Scientist: The target is a DUF3343 domain-containing protein from Eubacteriales Family XIII, Incertae Sedis: MSRANLEDSFFAMVFSCTTDTIETERTMQKNFKTMIIPTPREISKSCGFAIRFSDVDEEALVQSARGLEVPHALYRLSAKDEGGMRTARLIEDVS

The starting antibody Fv, numbered sequentially along each chain, is: VH: QVQLQQWGAGLLKPSETLSLTCGVYGESASRKLWSWVRQPPGKRLEWIGEIFRRGITNYHPSLKSRVTISLDMSKNQFSLNLTSVTAADTAVYFCARLRLITPNSKGPWGQGTLVTVSS VL: DIQMTQSPSFVSASVGDRVTITCRASQGINNFLAWYQQKPGKAPKLVIYAADDLKSGVPSRFSGSGSGTEFTLTISSLQPEDFATYYCQHYLRTISFGQGTKLEIK

In silico complex, binder last:
Amino acid sequence: MSRANLEDSFFAMVFSCTTDTIETERTMQKNFKTMIIPTPREISKSCGFAIRFSDVDEEALVQSARGLEVPHALYRLSAKDEGGMRTARLIEDVS
Amino acid sequence: QVQLQQWGAGLLKPSETLSLTCGVYGESASRKLWSWVRQPPGKRLEWIGEIFRRGITNYHPSLKSRVTISLDMSKNQFSLNLTSVTAADTAVYFCARLRLITPNSKGPWGQGTLVTVSS
Amino acid sequence: DIQMTQSPSFVSASVGDRVTITCRASQGINNFLAWYQQKPGKAPKLVIYAADDLKSGVPSRFSGSGSGTEFTLTISSLQPEDFATYYCQHYLRTISFGQGTKLEIK
Repeated sequence: MSRANLEDSFFAMVFSCTTDTIETERTMQKNFKTMIIPTPREISKSCGFAIRFSDVDEEALVQSARGLEVPHALYRLSAKDEGGMRTARLIEDVS
Repeated sequence: QVQLQQWGAGLLKPSETLSLTCGVYGESASRKLWSWVRQPPGKRLEWIGEIFRRGITNYHPSLKSRVTISLDMSKNQFSLNLTSVTAADTAVYFCARLRLITPNSKGPWGQGTLVTVSS
Repeated sequence: DIQMTQSPSFVSASVGDRVTITCRASQGINNFLAWYQQKPGKAPKLVIYAADDLKSGVPSRFSGSGSGTEFTLTISSLQPEDFATYYCQHYLRTISFGQGTKLEIK
């Protein structure tokens, strides 16, 4: 788990392959604060790396993601509970 | 190379329904946002609304009660219906892709269809 | 809703002049801004997207700048074929267009 996401909730975008993660992060960092992180364990069936978004308007992120041409899914990750677990809420799966 | 071609009736009477279709050629319409835009004579471009997969739509509030945008994946087409037209709906109507965030963004526009609502 | 205001509404300029058109958004739109060129009877043509990215095939005399709420389109050396109406358009959450700038050659 990276230090950047320990206590805060955040948005994560996941892809089927690492190449898509890297290329999409380059595109989206123009407009959003992004970081490549290990895919949160609460998210299944993705490659090992995801994009974390910080300081983001959810509606703007969702509409921007709909402009992407690659398959992806967007999640909201809750802050960790007392057991160190997050809840992953699927926002939109565009596969 | 993506291209948009549009068609539909260009002359309507008041109270009729405007119906236009846009065909998407050279790529799948899936996973993309598609828009309708209109331009009344001598006035600015006005966004009408957009459609995404699974019937997800977003409409301009002033038109929301009269507008339906649909996506037909089997024909790779999307359409505009605008009900209860009046002379104020006279405009050139365009289909277009307006969400442009990647280095490969194309931003295609249809050729335009003049729709005239007679008095 | 985000309002787009262009200035000036009208520009009269000579071939070879540098022309700058400004677009202001009522709220921050990051870099979600495009510039279009429209000639009478034609569909708009994309010139700039993502505030400053030149569309392939557009002459390098066109450039875009700005972010957040203030944006400019610059034509560094005006040519006769640049006579048109120019629109800015945001696409952050919804979509709206500026009122347009008509560029007329003196």

Colleague: All structures and binding effects here are model predictions, and experiments might show something different.

Scientist: What happens with I to N at VH position 101 and R to N at VL position 93?

Colleague: The mutant scores far below the starting design. Originally, VH I101 in CDR-H3 lies against target S64, G67 and L68, while VL R93 in CDR-L3 forms salt bridges with target D57 and E59. Asparagine offers neither a hydrophobic surface nor a charge, which may matter, but the mutant cannot be placed reliably.

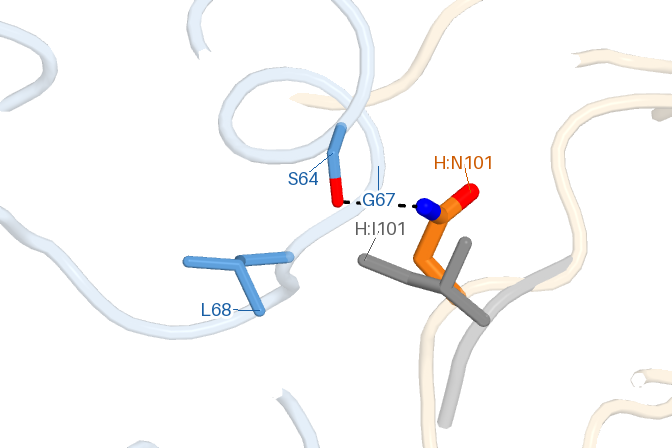
VH I to N at position 101 beside target S64, G67 and L68, with the old side chain gray, the new one orange and target residues blue. Throughout, dashed lines are the polar contacts of just the one model drawn; a bond that most other predictions lack is treated as absent in the text.

Scientist: And I to V at VH 56, R to E at VH 99 and A to G at VL 50?

Colleague: Predicted affinity falls sharply. VH position 56 only grazes the target either way. VH R99 rests against target Q63, whereas glutamate finds no lasting partner, and VL G50 loses alanine's backbone hydrogen bond to target K30. VL contacts with target S64 and A60 also disappear, suggesting a wider loosening.

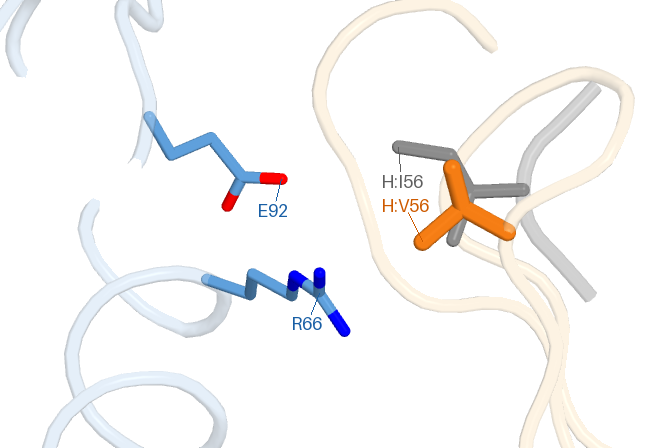
VH I to V at position 56, with target R66 and E92.

Scientist: What about F to I at VH 52 with R to Y at VL 93?

Colleague: That pair is predicted to bind more weakly. VH F52 in CDR-H2 covers target R66, E92 and V94, and the smaller isoleucine misses E92. VL Y93 trades the salt bridges for a hydrogen bond to target D57 while lying along D57, E59 and A60. Either edit could be responsible.

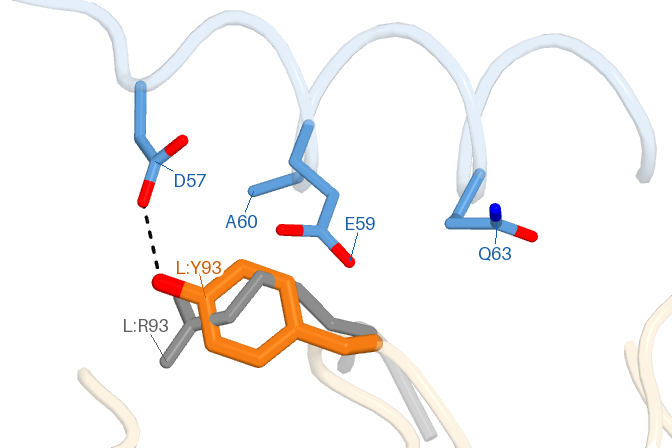
VL R to Y at position 93, with target D57, E59, A60 and Q63.

Scientist: Suppose the only edit is F to Y at VH 52.

Colleague: It scores about level with the starting design, which we keep. Tyrosine stays against target R66 but leaves E92 and V94. Since those losses cost little, an aromatic ring beside the arginine may be what counts here.

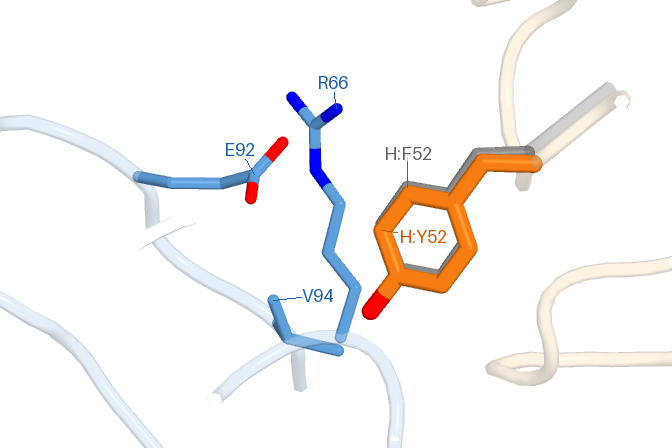
VH F to Y at position 52, with target R66, E92 and V94.

Scientist: How about three VL edits, N to H at 30, L to K at 92 and R to D at 93?

Colleague: They are strongly disfavored by the calculation, with no dependable binding arrangement. The original VL N30 hydrogen-bonds to the backbone of target N31, and VL L92 touches target A60. Aspartate at VL 93 would face the target's acidic D57 and E59, so repulsion is one plausible contributor.

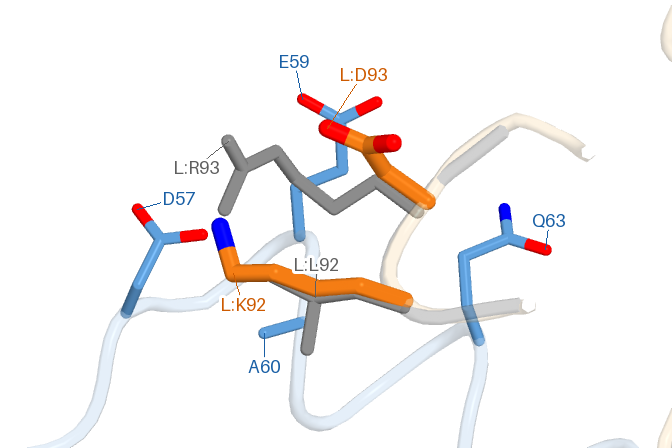
VL R to D at position 93 and L to K at position 92, with target D57, E59, A60 and Q63.

Scientist: What do R to N at VH 99, T to S at VH 102 and T to S at VL 94 do?

Colleague: Predicted affinity is essentially unchanged, so they are not kept. VH N99 replaces arginine's packing against target Q63 with a hydrogen bond to its backbone. VH 102 remains peripheral, and VL 94 stays off the target. VH E50 gains a bond to target Q63 while VL D52 loses its salt bridge to target K30, so gains and losses may cancel.

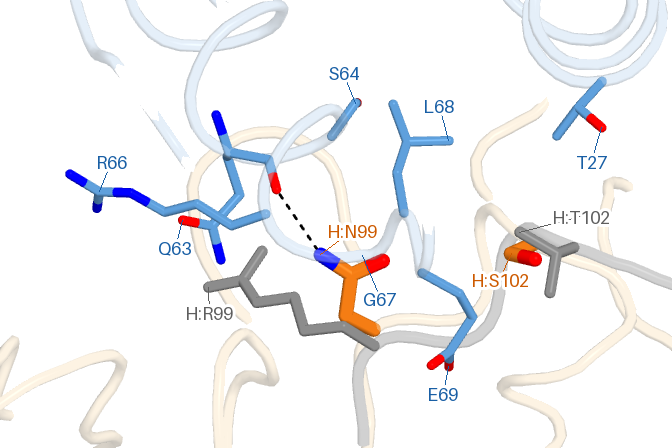
VH R to N at position 99 and T to S at position 102, with target T27, Q63, S64 and R66 through E69.

Scientist: And R to G at VH 99, I to L at VH 101 and R to Y at VL 93?

Colleague: This mutant scores far below the starting design. Its placement is too uncertain to describe new contacts. Glycine removes the side chain that meets target Q63, leucine reshapes the one beside target G67 and L68, and tyrosine removes the charge facing target D57. Their effects cannot be separated.

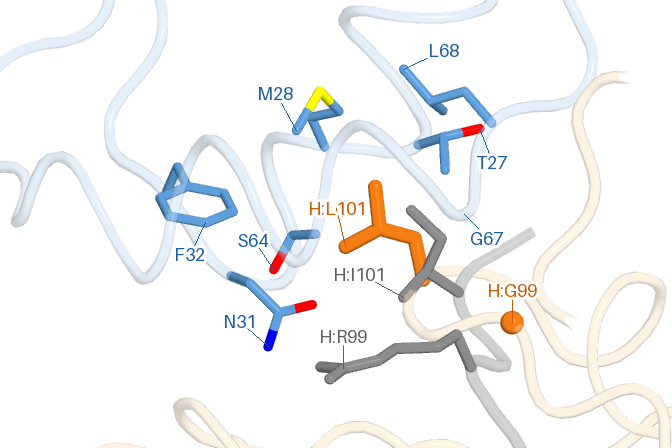
VH I to L at position 101 and R to G at position 99, with target residues including S64, G67 and L68.

Scientist: What follows from R to N at VH 31 and I to F at VH 56?

Colleague: Together they are predicted to diminish binding. VH N31 in CDR-H1 keeps arginine's contact with target V94 and adds a hydrogen bond to the backbone of target S95. VH F56 sits more fully against target R66. These local gains don't explain the decline, though VH I101 does lose target S64.

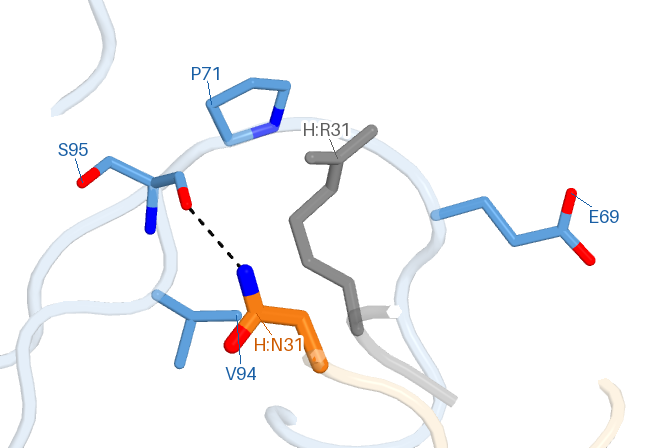
VH R to N at position 31, with target E69, P71, V94 and S95.

Scientist: What about N to H at VL 31 alone?

Colleague: That edit is predicted to boost binding, giving us a new best design so far. This CDR-L1 residue already leans against target K30 and bonds through its own backbone to target N31. Histidine retains both and adds a hydrogen bond to the K30 backbone. Its ring probably reaches a carbonyl that asparagine does not engage.

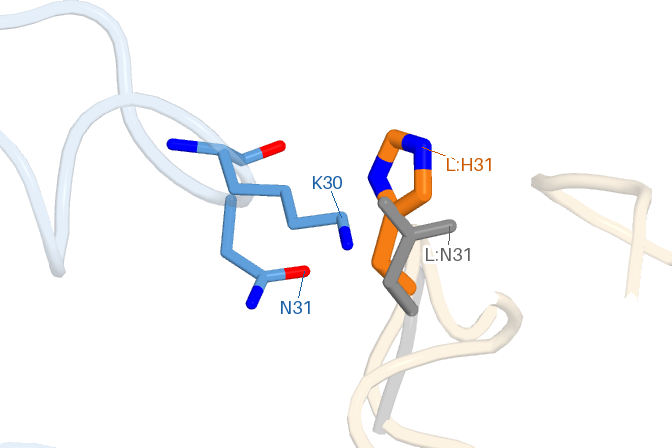
VL N to H at position 31, with target K30 and N31.

Scientist: On that background, what do F to D at VH 52 and R to V at VH 53 do?

Colleague: Predicted affinity falls. Aspartate might seem a natural partner for target R66, but hardly reaches it and gives up phenylalanine's contact with target V94. Valine loses VH R53's hydrogen bond to the backbone of target D93, along with its V94 contact. Both replacements seem too short for this target strand.

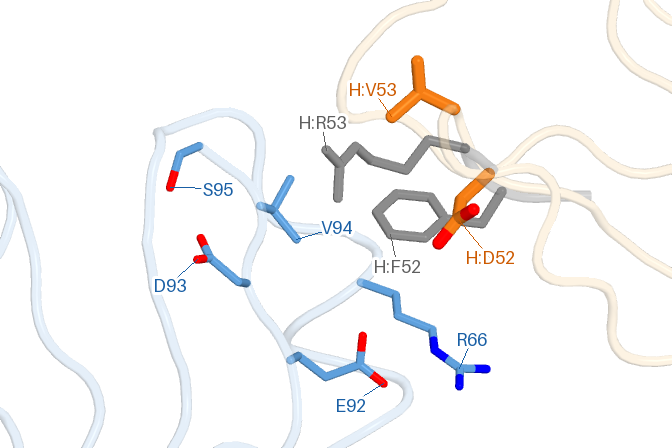
VH F to D at position 52 and R to V at position 53, with target R66 and E92 through S95.

Scientist: And A to L at VL 50 with R to Y at VL 93?

Colleague: The mutant scores above the best design so far and takes its place. VL L50 in CDR-L2 preserves the backbone hydrogen bond to target K30. VL Y93 exchanges salt bridges for a hydrogen bond to target D57 and packing along D57, E59 and A60, while VH I101 gains contact with target L68. The same tyrosine appears in earlier, lower-scoring mutants, so its company seems to matter, and neither edit earns sole credit.

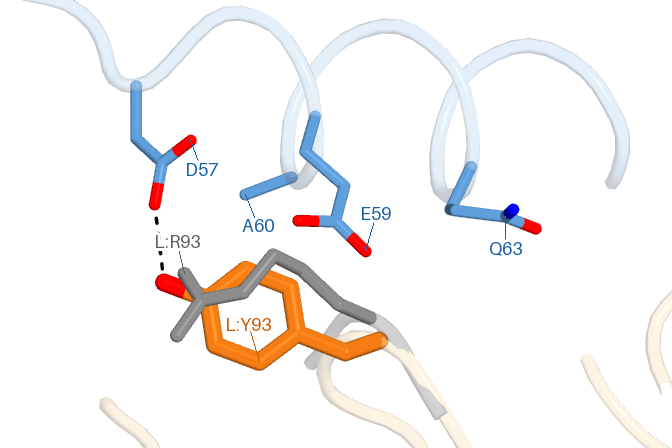
VL R to Y at position 93, with target D57, E59, A60 and Q63.

Scientist: What happens with R to Y at VH 31 and K to F at VH 106?

Colleague: They are predicted to bind much more weakly. VH R31 lies against target V94 and S95, and VH K106 brushes target E69, but neither aromatic replacement holds a contact. The salt bridge from VH R97 to target E69 also goes. Removing positive charge near that glutamate may be costly.

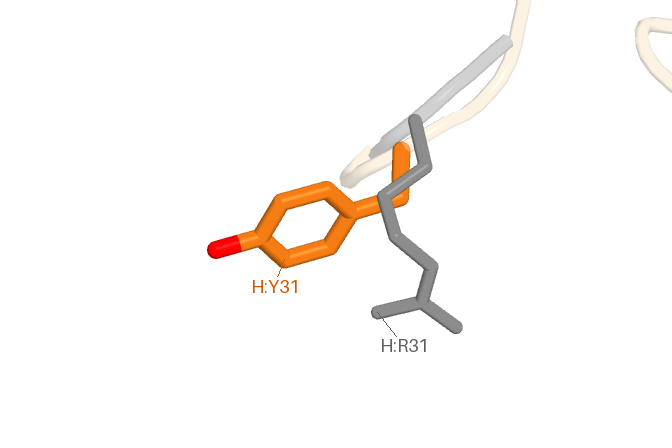
VH R to Y at position 31, with the old binder laid onto the new pose and no target residue near enough to draw.

Scientist: How about three VH edits, S to R at 30, L to W at 33 and G to A at 107?

Colleague: Predicted affinity rises, and all three are carried forward. Unlike serine, VH R30 reaches the target, bonding to the S95 backbone. VH W33 keeps leucine's contact with target R66 and extends to Q63, hydrogen-bonding to its backbone, presumably through the indole NH. VH 107 stays off the target, while VH R31 gains a bond to the target's E69 backbone. Longer reach may help, though no edit is isolated.

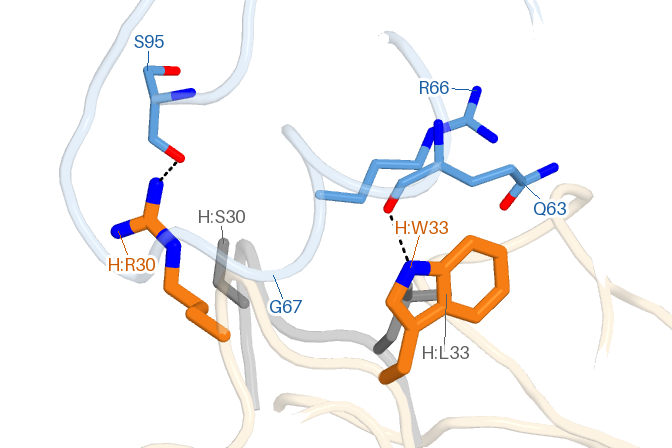
VH L to W at position 33 and S to R at position 30, with target Q63, R66, G67 and S95.

Scientist: Next, F to L at VH 52, P to N at VH 103 and N to H at VL 30?

Colleague: The calculation strongly disfavors them. VH L52 keeps target R66 but loses V94, and VH N103 drops proline's faint contact with target T27. VL H30 still touches target N31 but lacks asparagine's hydrogen bonds to its backbone and side chain. VH W33 also loses target Q63, so both chains seem less well seated.

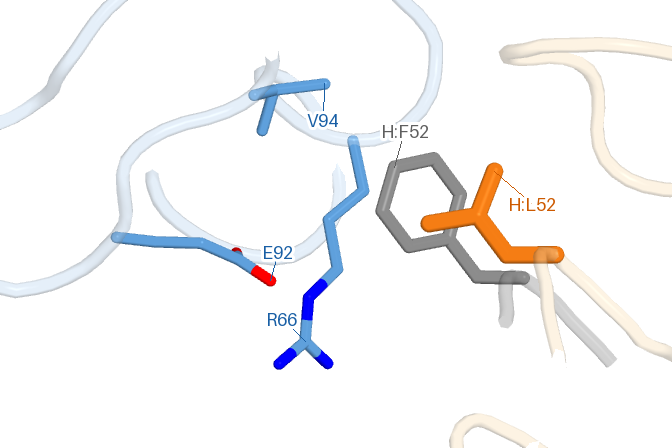
VH F to L at position 52, with target R66, E92 and V94.

Scientist: And I to T at VH 56, D to N at VL 53 and Y back to R at VL 93?

Colleague: This scores below the best design so far. Threonine largely withdraws from target R66, where isoleucine now rests. VL N53 reduces a salt bridge with target K30 to a hydrogen bond. VL R93 restores the bridges to target D57 and E59 but covers less surface than tyrosine. Regaining those charge pairs is apparently not enough.

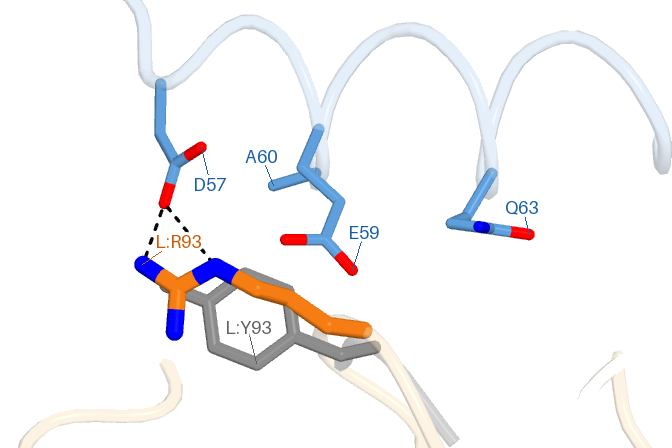
VL Y to R at position 93, with target D57, E59, A60 and Q63.

Scientist: What about R to Y at VH 30, I to L at VH 56 and D to I at VL 53?

Colleague: Predicted affinity falls steeply. VH Y30 loses the hydrogen bond to the target's S95 backbone, and VL I53 cannot replace the salt bridge to target K30. VH R31 also leaves target E69. VH L56 still meets target R66, so the lost polar contacts are the likelier cause.

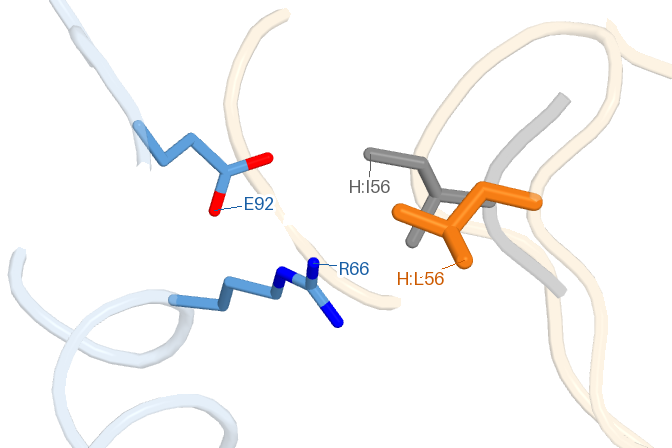
VH I to L at position 56, with target R66 and E92.

Scientist: Consider F to W at VH 52, R to L at VH 97 and L to Q at VL 92.

Colleague: The mutant scores far below the best design so far, and its position on the target is uncertain. Leucine cannot reproduce VH R97's salt bridge to target E69, and tryptophan might crowd the space by target R66 and V94. VL L92 only skims target A60 and Q63 beforehand, so contacts say little about that edit.

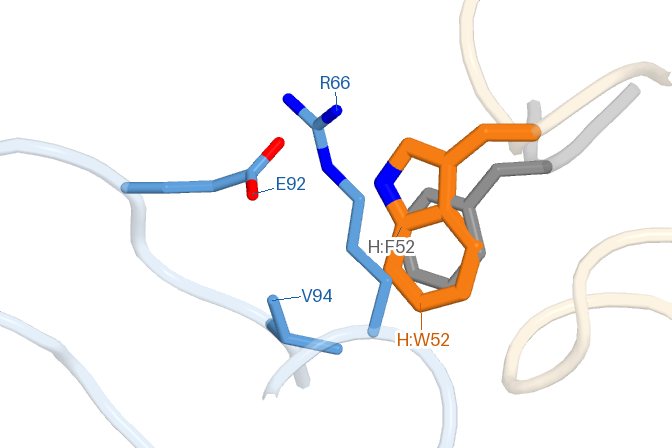
VH F to W at position 52, laid onto the earlier design's pose, with target R66, E92 and V94.

Scientist: And I to W at VH 56 with F to L at VL 32?

Colleague: These are predicted to diminish binding greatly. VH W56 adds target E92 to its R66 contact. However, VL F32 spans target N31, F32 and S64, whereas leucine reaches only N31. VH R31 also loses its bonds to target E69 and S95. The missing ring, the added bulk or both may be responsible.

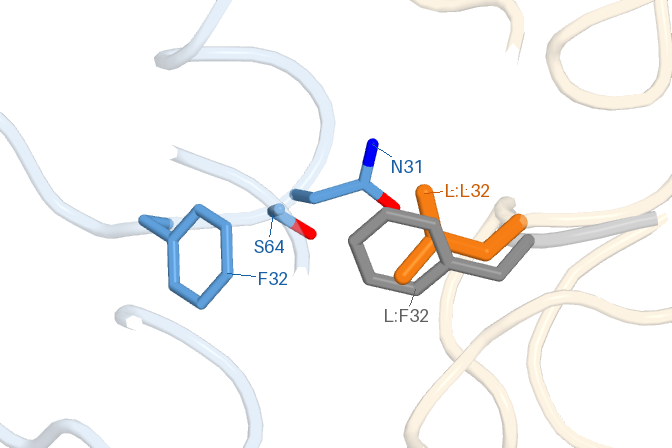
VL F to L at position 32, with target N31, F32 and S64.

Scientist: Which design is best overall?

Colleague: The one carrying VH R30, W33 and A107 with VL H31, L50 and Y93. It scores far above the starting design, with a confidently modelled interface: VH: QVQLQQWGAGLLKPSETLSLTCGVYGESARRKWWSWVRQPPGKRLEWIGEIFRRGITNYHPSLKSRVTISLDMSKNQFSLNLTSVTAADTAVYFCARLRLITPNSKAPWGQGTLVTVSS VL: DIQMTQSPSFVSASVGDRVTITCRASQGINHFLAWYQQKPGKAPKLVIYLADDLKSGVPSRFSGSGSGTEFTLTISSLQPEDFATYYCQHYLYTISFGQGTKLEIK

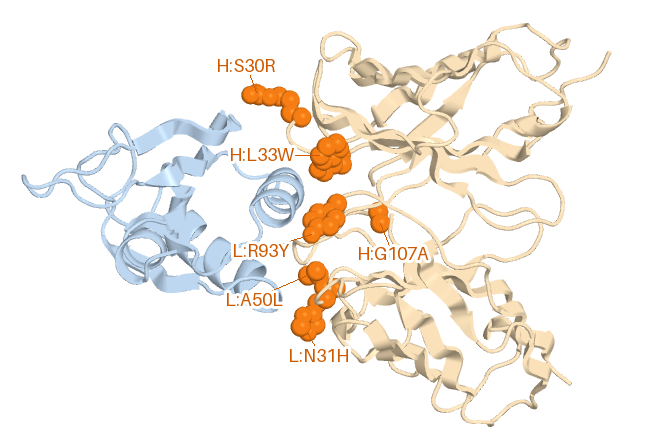
The final complex, with the target pale blue, the binder pale orange and side chains differing from the start as orange spheres.

Scientist: So what does this target want from a binder?

Colleague: Around target K30 and N31, the predictions favor hydrogen-bonding VL N30 and H31, aromatic VL F32, and acidic VL D52 and D53. VL Y93 suits target D57, E59 and A60 in the right combination.

Along the target's Q63 to L68 stretch, they favor hydrophobic VH W33, I56 and I101, with phenylalanine or tyrosine at VH 52. Long, basic VH R30, R31, R53 and R97 suit target E69 and the residues from E92 to S95.

They argue against an acid at VL 93, removing positive charge near target E69, neutralizing VL D53, and shrinking the rings at VH 52 or VL 32. Those warnings come from combined edits, so each is tentative.